# Designing a minibinder against dTTP/UTP pyrophosphatase

The target is dTTP/UTP pyrophosphatase, an enzyme that hydrolyses nucleoside triphosphates. Its site spans a helical face, neighbouring strands and their surrounding loops. The binder has 64 residues and two helices.

Target sequence: MRIVLASASLRRQELLKRLYNRFDIIISNFDEESVKYNGSPEEYVKELSNGKALDVAQTLDDGAIVIAADTIVVHDNNILLKPKDENDAEKMLKSLSGDIHHVYSGVTVVNTYNGKIVNEAVVTEVKFSELKDEEIKRYIKTGEPMDKAGAYGIQGYGGIFVEKINGSYYNVVGLPLNKLKNMLEEVM

Starting binder: QETPEEEKTRLRPRKLFKDVLRAWRKYNRARKNSPGNKKAIRKAKRELKKAEKKLDDAWDEAKQ

Here is the predicted structure of the unmutated complex.
Amino acid sequence: MRIVLASASLRRQELLKRLYNRFDIIISNFDEESVKYNGSPEEYVKELSNGKALDVAQTLDDGAIVIAADTIVVHDNNILLKPKDENDAEKMLKSLSGDIHHVYSGVTVVNTYNGKIVNEAVVTEVKFSELKDEEIKRYIKTGEPMDKAGAYGIQGYGGIFVEKINGSYYNVVGLPLNKLKNMLEEVM
Amino acid sequence: QETPEEEKTRLRPRKLFKDVLRAWRKYNRARKNSPGNKKAIRKAKRELKKAEKKLDDAWDEAKQ
């Protein structure tokens, strides 16, 4: 059975190896900017992952299991995207300091062999400890924040900021492996 | 031994999946080609959601 990951994210590619030794990567051409955020993080990430999965699935002549995901960081009802520059990264990290935020991932699995589609959202609550200005500046100098929503990566150096989580760790990285495993079983 | 009607129910989701893919292509074309035509985009999105709902319902029926 052919497995296709509809994502350019290296983190998602690495995580998916926990489930499959081999899979193809096909990057979606879905226009994510056309999806409007209406105040529901769950609906937003579900729509994004659904669009990515269907866009890839519609190009495939042969059968495949298509997996897509999308991950956002939400704090004070605002979506935190990748920082524009180091100053933006600093503002984001200061805003998260000593506070709770939520990471939402949407996941879509399309089984084109039988036509089953499963579309789910997963949330993890993340608590940052109080961050000192020097810690924030040192972290930004690593470059790690610049390609990450919310200006941090729990898997890397940014892990030192995380006091605790409630939910899936792998969801915070970008692919909720336990939920995905259950979804893969459901589409069979 | 599966009856012809039971077979049709079991295979209907696959037929409806093709409808979902067609609805997706129409929705995607509307967004790409006419991004300012919000009425057309909303209509195409509703048709996609309708196709997805029919597929989900067919799956529920096939599993029972």

All structures and binding effects here are computed, not measured. Each step mutates the best binder so far, called the incumbent, and is compared with it.

## The rim near the target's N114

Step 1. What happens with R to A at position 14, N to L at 28 and K to R at 63?

Result: The design is predicted to bind far worse. On the first helix, A14 settles against the target's N114 and L28 only grazes the surface. At the second helix's end, R63 trades an unfavourable neighbour, the target's like-charged K116, for backbone hydrogen bonds to its E186 and M188. Binder R25 stops resting against target Q58, but the contacts hardly explain so large a drop.

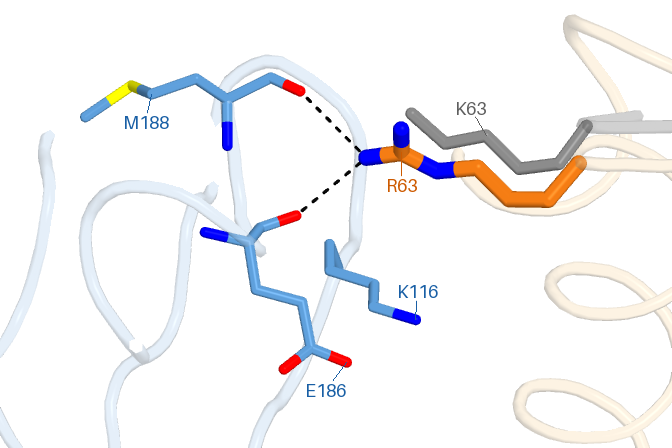
K to R at position 63 near target K116, E186 and M188, with the old side chain gray, the new one orange and target residues blue. In every panel, a dashed line is a polar contact in that particular model; the discussion ignores those that don't recur across predictions.

Step 2. How about P to D at position 13, R to F at 14 and V to I at 20?

Result: Predicted binding is much worse, and the binder cannot be placed reliably. P13 and R14 originally skim the target's N114, while V20 meets its L54. Without new contacts to inspect, the cause stays open.

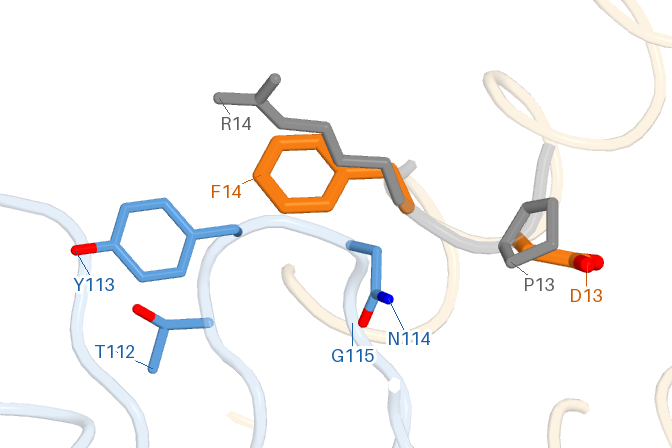
R to F at position 14 and P to D at 13, beside target T112 through G115.

Step 3. What follows from R to K at position 14, L to I at 55 and K to R at 63?

Result: The modelled interaction gets much weaker. K14 hydrogen-bonds to the target's Y113 backbone, I55 keeps leucine's contact with target I117, and R63 forms a salt bridge with target E186. However, binder R25 and W59 lose their hydrogen bonds to target Q58 and G115, which may outweigh the gains.

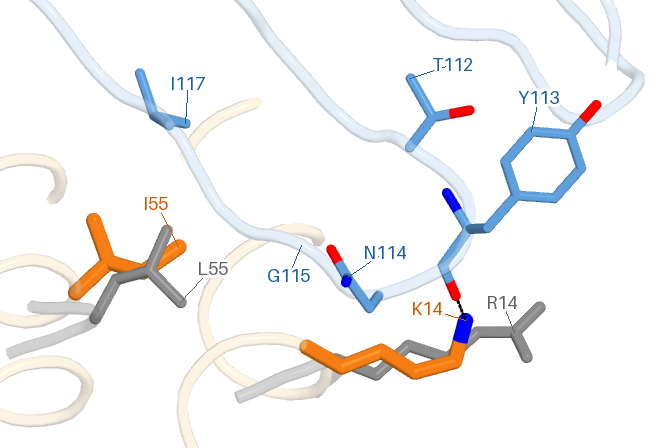
R to K at position 14 and L to I at 55, with target T112 through G115 and I117.

## The first helix across the site

Step 4. What do L to F at position 21, R to I at 25 and K to R at 45 do?

Result: They are predicted to impair binding severely, leaving no dependable placement. In the incumbent, L21 and R25 lie against target Q58, and K45 pairs with target E47. Phenylalanine adds bulk and isoleucine cannot make arginine's side-chain hydrogen bonds, but neither effect is isolated.

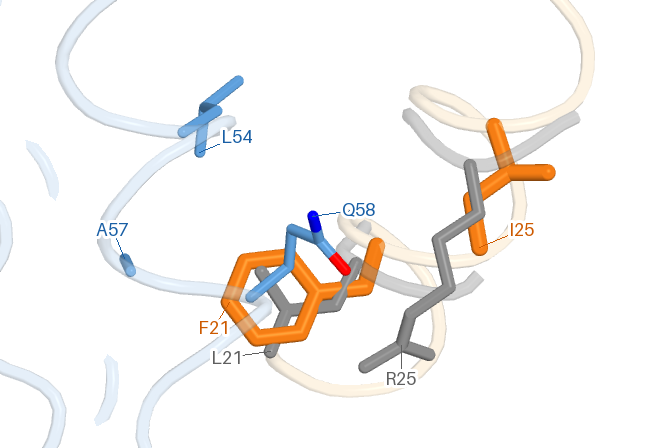
L to F at position 21 and R to I at 25, near target L54, A57 and Q58.

Step 5. Where do F to A at position 17 and R to Q at 31 lead?

Result: The design ranks far worse, and its position is uncertain. The F17 ring covers the target's V110, T112, G115 and I117, a patch that alanine is probably too small to fill. Replacing R31 may also disturb its hydrogen bonds to target D31 and S34.

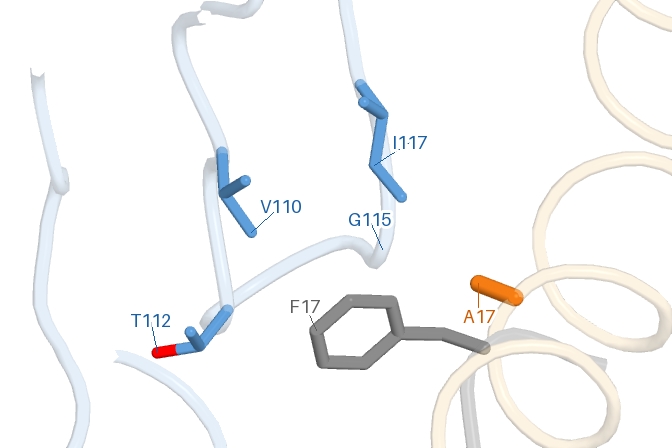
F to A at position 17, facing target V110, T112, G115 and I117.

Step 6. What about L to Y at position 21, W to M at 24 and R to L at 25?

Result: Binding is predicted to be much worse. The binder shifts, and Y21 gains a hydrogen bond to target D55. M24 retains the target's F30, G51 and L54 but gives up tryptophan's reach to D55 and Q58, while L25 loses the hydrogen bonds to Q58. The new arrangement apparently fits this face less well.

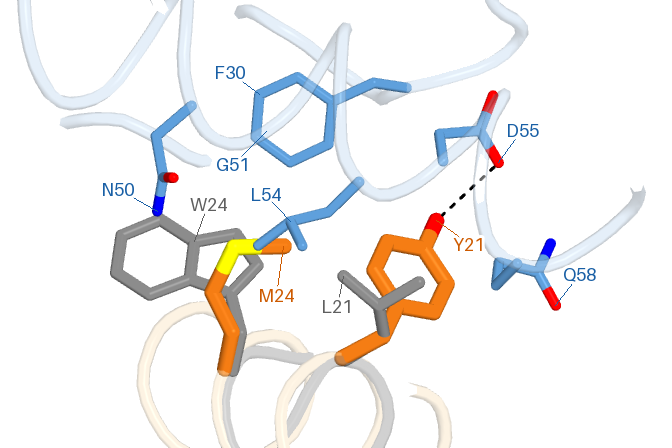
W to M at position 24 and L to Y at 21, with the old binder laid onto the new pose near target F30, L54, D55 and Q58.

Step 7. How does the binder respond to R to K at position 25, E to G at 47 and E to A at 61?

Result: It ranks about the same, so the incumbent stays. K25 still leans on target Q58 without arginine's hydrogen bonds, suggesting that those are dispensable, though binder Y27 gains one to target E47. Binder positions 47 and 61 make no lasting contact.

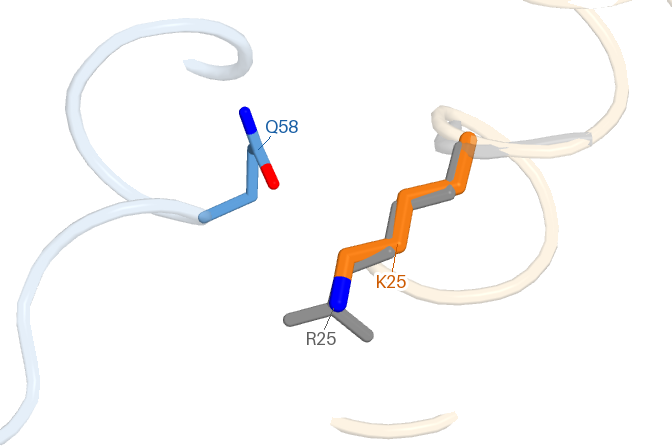
R to K at position 25, beside target Q58.

Step 8. What comes of R to T at position 25, Y to R at 27 and E to S at 52?

Result: The modelled interaction gets weaker. T25 scarcely reaches target Q58, R27 stays as marginal as the tyrosine, and S52 loses glutamate's hydrogen bond to target N50. Binder V20, W24 and R31 also lose packing, so the shorter side chains may loosen the fit.

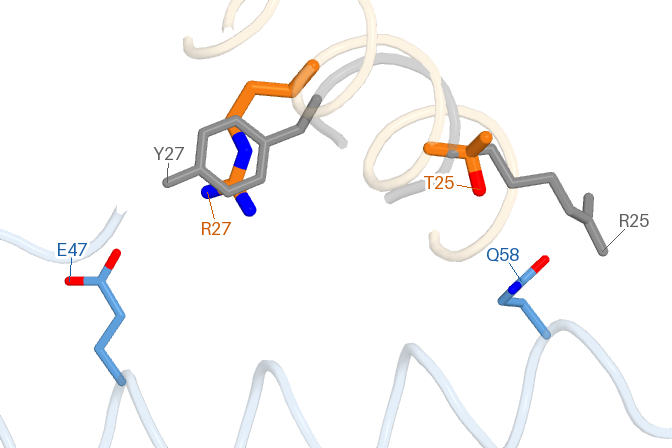
R to T at position 25 and Y to R at 27, with target E47 and Q58.

Step 9. What is the effect of F to V at position 17 and R to N at 25?

Result: The design is predicted to bind far worse, with no trustworthy placement. Valine is hydrophobic but probably cannot cover the target's strands as a ring does. Asparagine also offers less reach toward target Q58.

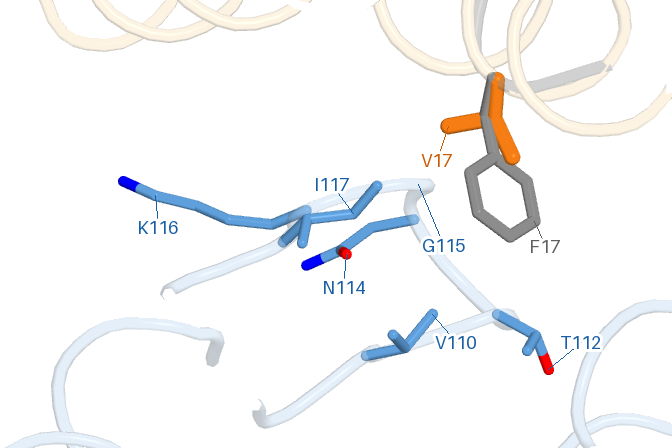
F to V at position 17, laid onto the earlier design's pose near target V110, T112, G115 and I117.

## The strands and the neighbouring helical face

Step 10. What happens with P to G at position 13 and N to Q at 28?

Result: The pair is predicted to improve binding and is carried forward. Q28 reaches target F30, where the shorter asparagine only brushes D55. G13 makes little contact, but binder R10 now lies against target Y113 and N114, and R14 against target D62. Removing a rigid proline may let the helix settle differently, despite lost contacts at binder V20 and R25.

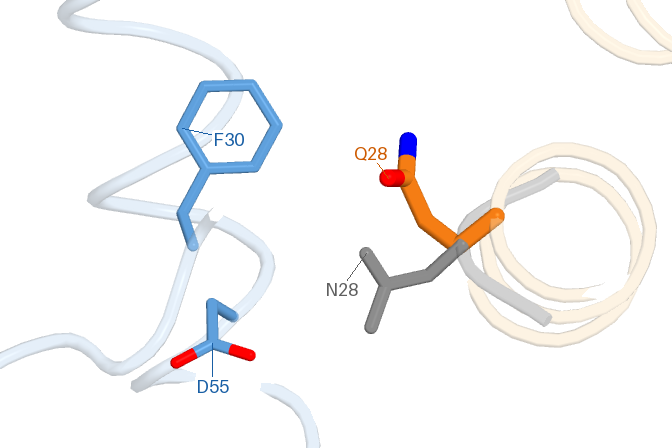
N to Q at position 28, near target F30 and D55.

Step 11. How do F to Y at position 17, E to M at 52 and K to A at 54 fare?

Result: Predicted binding is essentially unchanged, and the incumbent stands. Y17 covers the same patch as phenylalanine. M52 trades a faint contact with target N50 for a hydrophobic one with I117, and binder position 54 remains uninvolved.

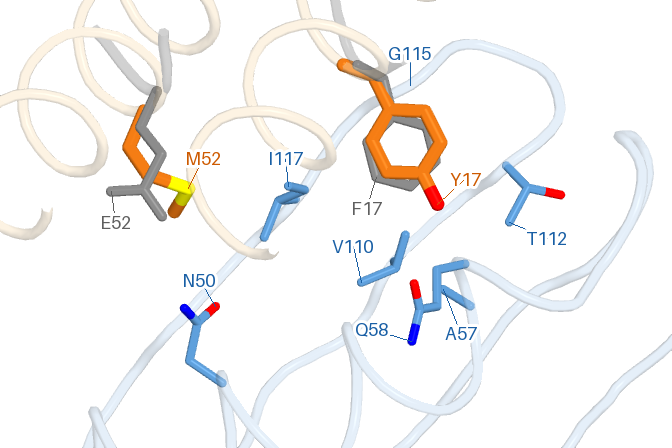
F to Y at position 17 and E to M at 52, with target N50, V110, T112, G115 and I117.

Step 12. What about F to Y at position 17, R to A at 22 and L to Y at 48?

Result: The modelled interaction gets stronger, making this the incumbent. Y17 preserves the ring's contacts, and position 22 stays clear of the target. Y48 hydrogen-bonds to target N50, which leucine cannot do, a plausible but unisolated contributor. Binder R14 also exchanges its salt bridge with target D62 for hydrogen bonds to the D61 and T112 backbone.

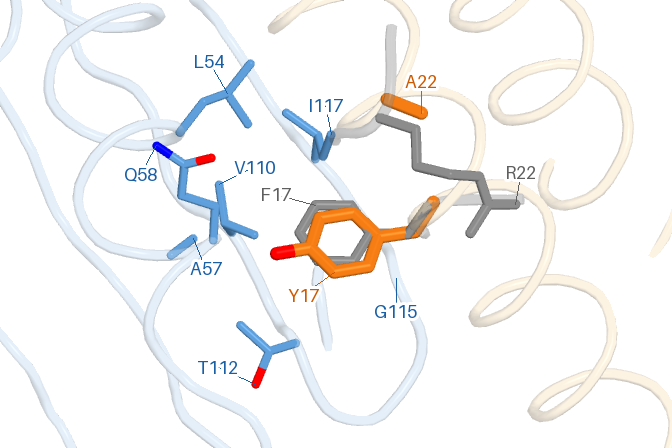
F to Y at position 17 and R to A at 22, with target L54, Q58, V110, T112 and I117.

Step 13. What follows from R to I at position 14, Y to P at 48 and E to M at 52?

Result: The design ranks far worse. I14 sits against target Y113 and N114 but loses the hydrogen bonds to D61 and T112. P48 gives up the bond to target N50 and may distort the second helix. M52 again meets target I117.

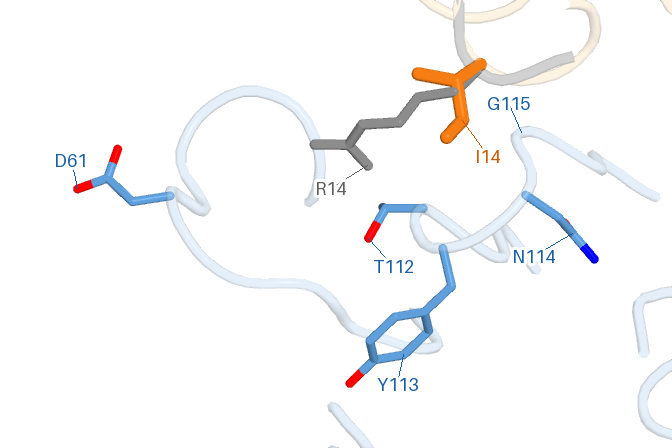
R to I at position 14, beside target D61, T112, Y113 and N114.

Step 14. What do K to R at position 15 and E to M at 52 do?

Result: The modelled interaction holds level, and neither mutation is kept. Position 15 stays out of the interface, while M52 touches target I117 without evident benefit. This suggests that methionine is not the main problem in step 13.

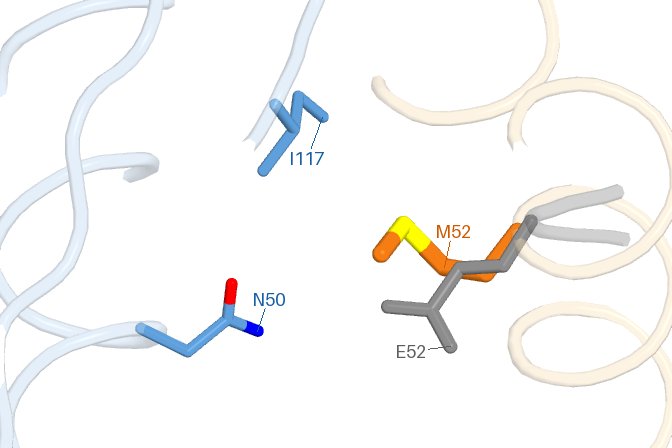
E to M at position 52, with target N50 and I117.

## The target's Y113 loop and K116

Step 15. How about K to T at position 26 and K to E at 63?

Result: The design ranks about the same and is not adopted. Position 26 does not engage the target. E63 replaces lysine's slight contact with target E186 with a salt bridge to K116, though such exposed charge pairs often add little because water competes.

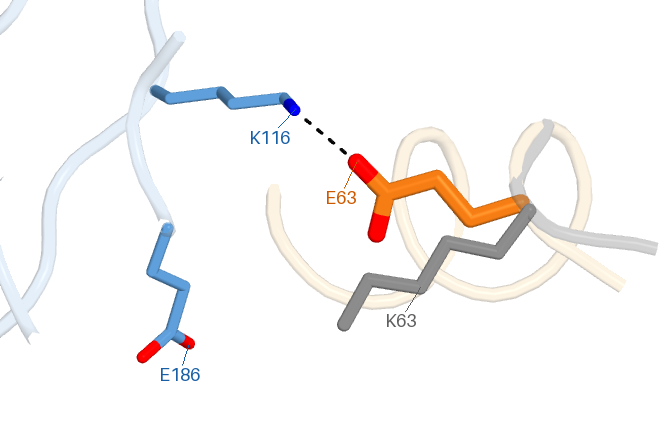
K to E at position 63, near target K116 and E186.

Step 16. Where do E to D at position 2 and R to K at 14 lead?

Result: They are predicted to impair binding. D2 loses a fleeting contact with target Y113. K14 keeps the positive charge but drops the hydrogen bonds to target D61, T112 and N114, suggesting that arginine's reach and multiple donors suit this loop better.

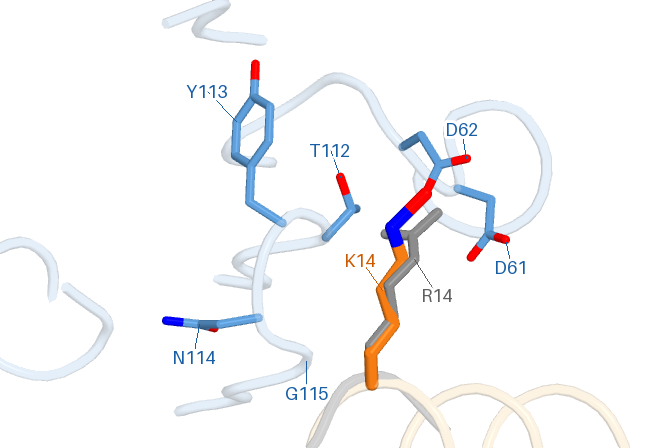
R to K at position 14, with target D61, D62, T112, Y113 and N114.

Step 17. What comes of K to L at position 18, Y to W at 27 and K to E at 63?

Result: The design is predicted to bind better and becomes the incumbent. L18 stays off the target, W27 skims target E47 as tyrosine does, and E63 pairs with target K116. Binder R14 trades its bond to target D61 for contact with D62. Since the same salt bridge brings no gain in step 15, the contacts leave this improvement largely unexplained.

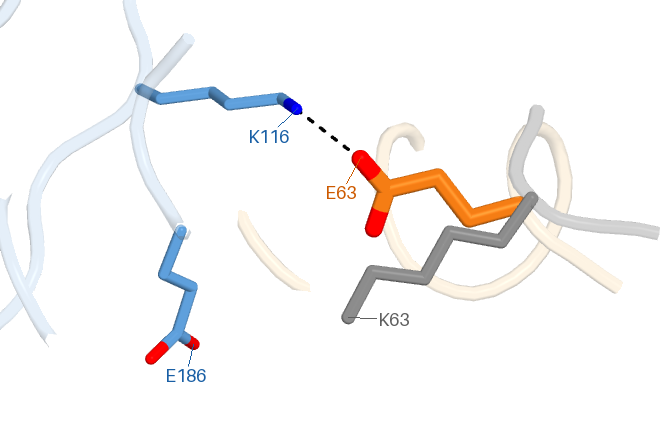
K to E at position 63, with target K116 and E186.

Step 18. What happens with R to F at position 10, R to P at 14 and L to F at 21?

Result: Predicted binding is far worse, and no reliable complex emerges. The mutations remove arginine side chains that hydrogen-bond to target Y113 and T112, put proline in a helix, and add bulk against target L54 and Q58. Any of these could contribute.

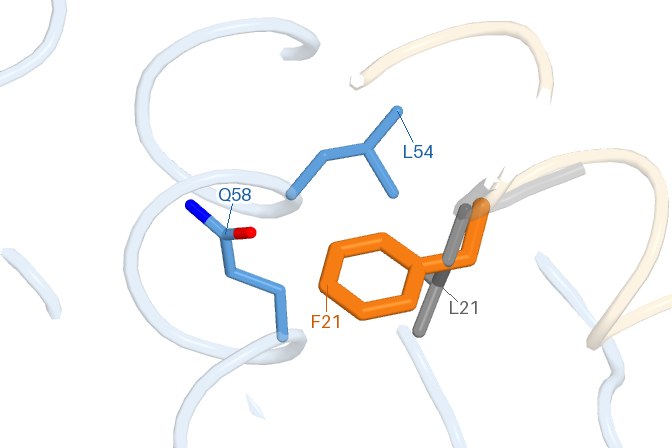
L to F at position 21, laid onto the earlier design's pose beside target L54 and Q58.

## What this target wants

The best design comes from step 17 and carries the mutations of steps 10, 12 and 17. It is predicted to bind far better than the start, with a confidently modelled interface.

Final binder: QETPEEEKTRLRGRKLYLDVLAAWRKWQRARKNSPGNKKAIRKAKREYKKAEKKLDDAWDEAEQ

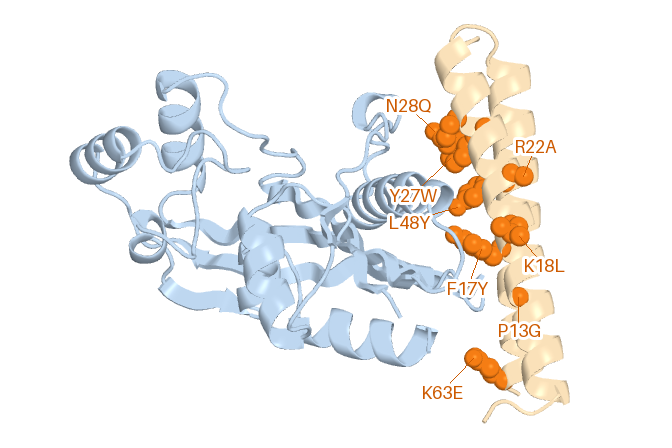
The whole final complex, with the target pale blue, the binder pale orange and side chains that differ from the start as orange spheres.

The predictions favor an aromatic ring, F or Y, at binder position 17 over the target's V110, T112, G115 and I117. Binder L55 and W59 extend this packing along the strand. On the helical face, they favor L21 and a broad W24, with a long R or K at 25 against target Q58.

Polar contacts surround this core: binder R10 and R14 at the target's T112 to N114 loop, R31 at target S34 and E47, and Y48 at target N50. Binder E63 complements target K116, though it shows no clear benefit by itself.

The predictions argue against small residues at 17, aromatics at 21, shorter side chains at 24 or 25, replacing R14, and introducing proline into the helices. Because every step combines mutations, these preferences remain inferences.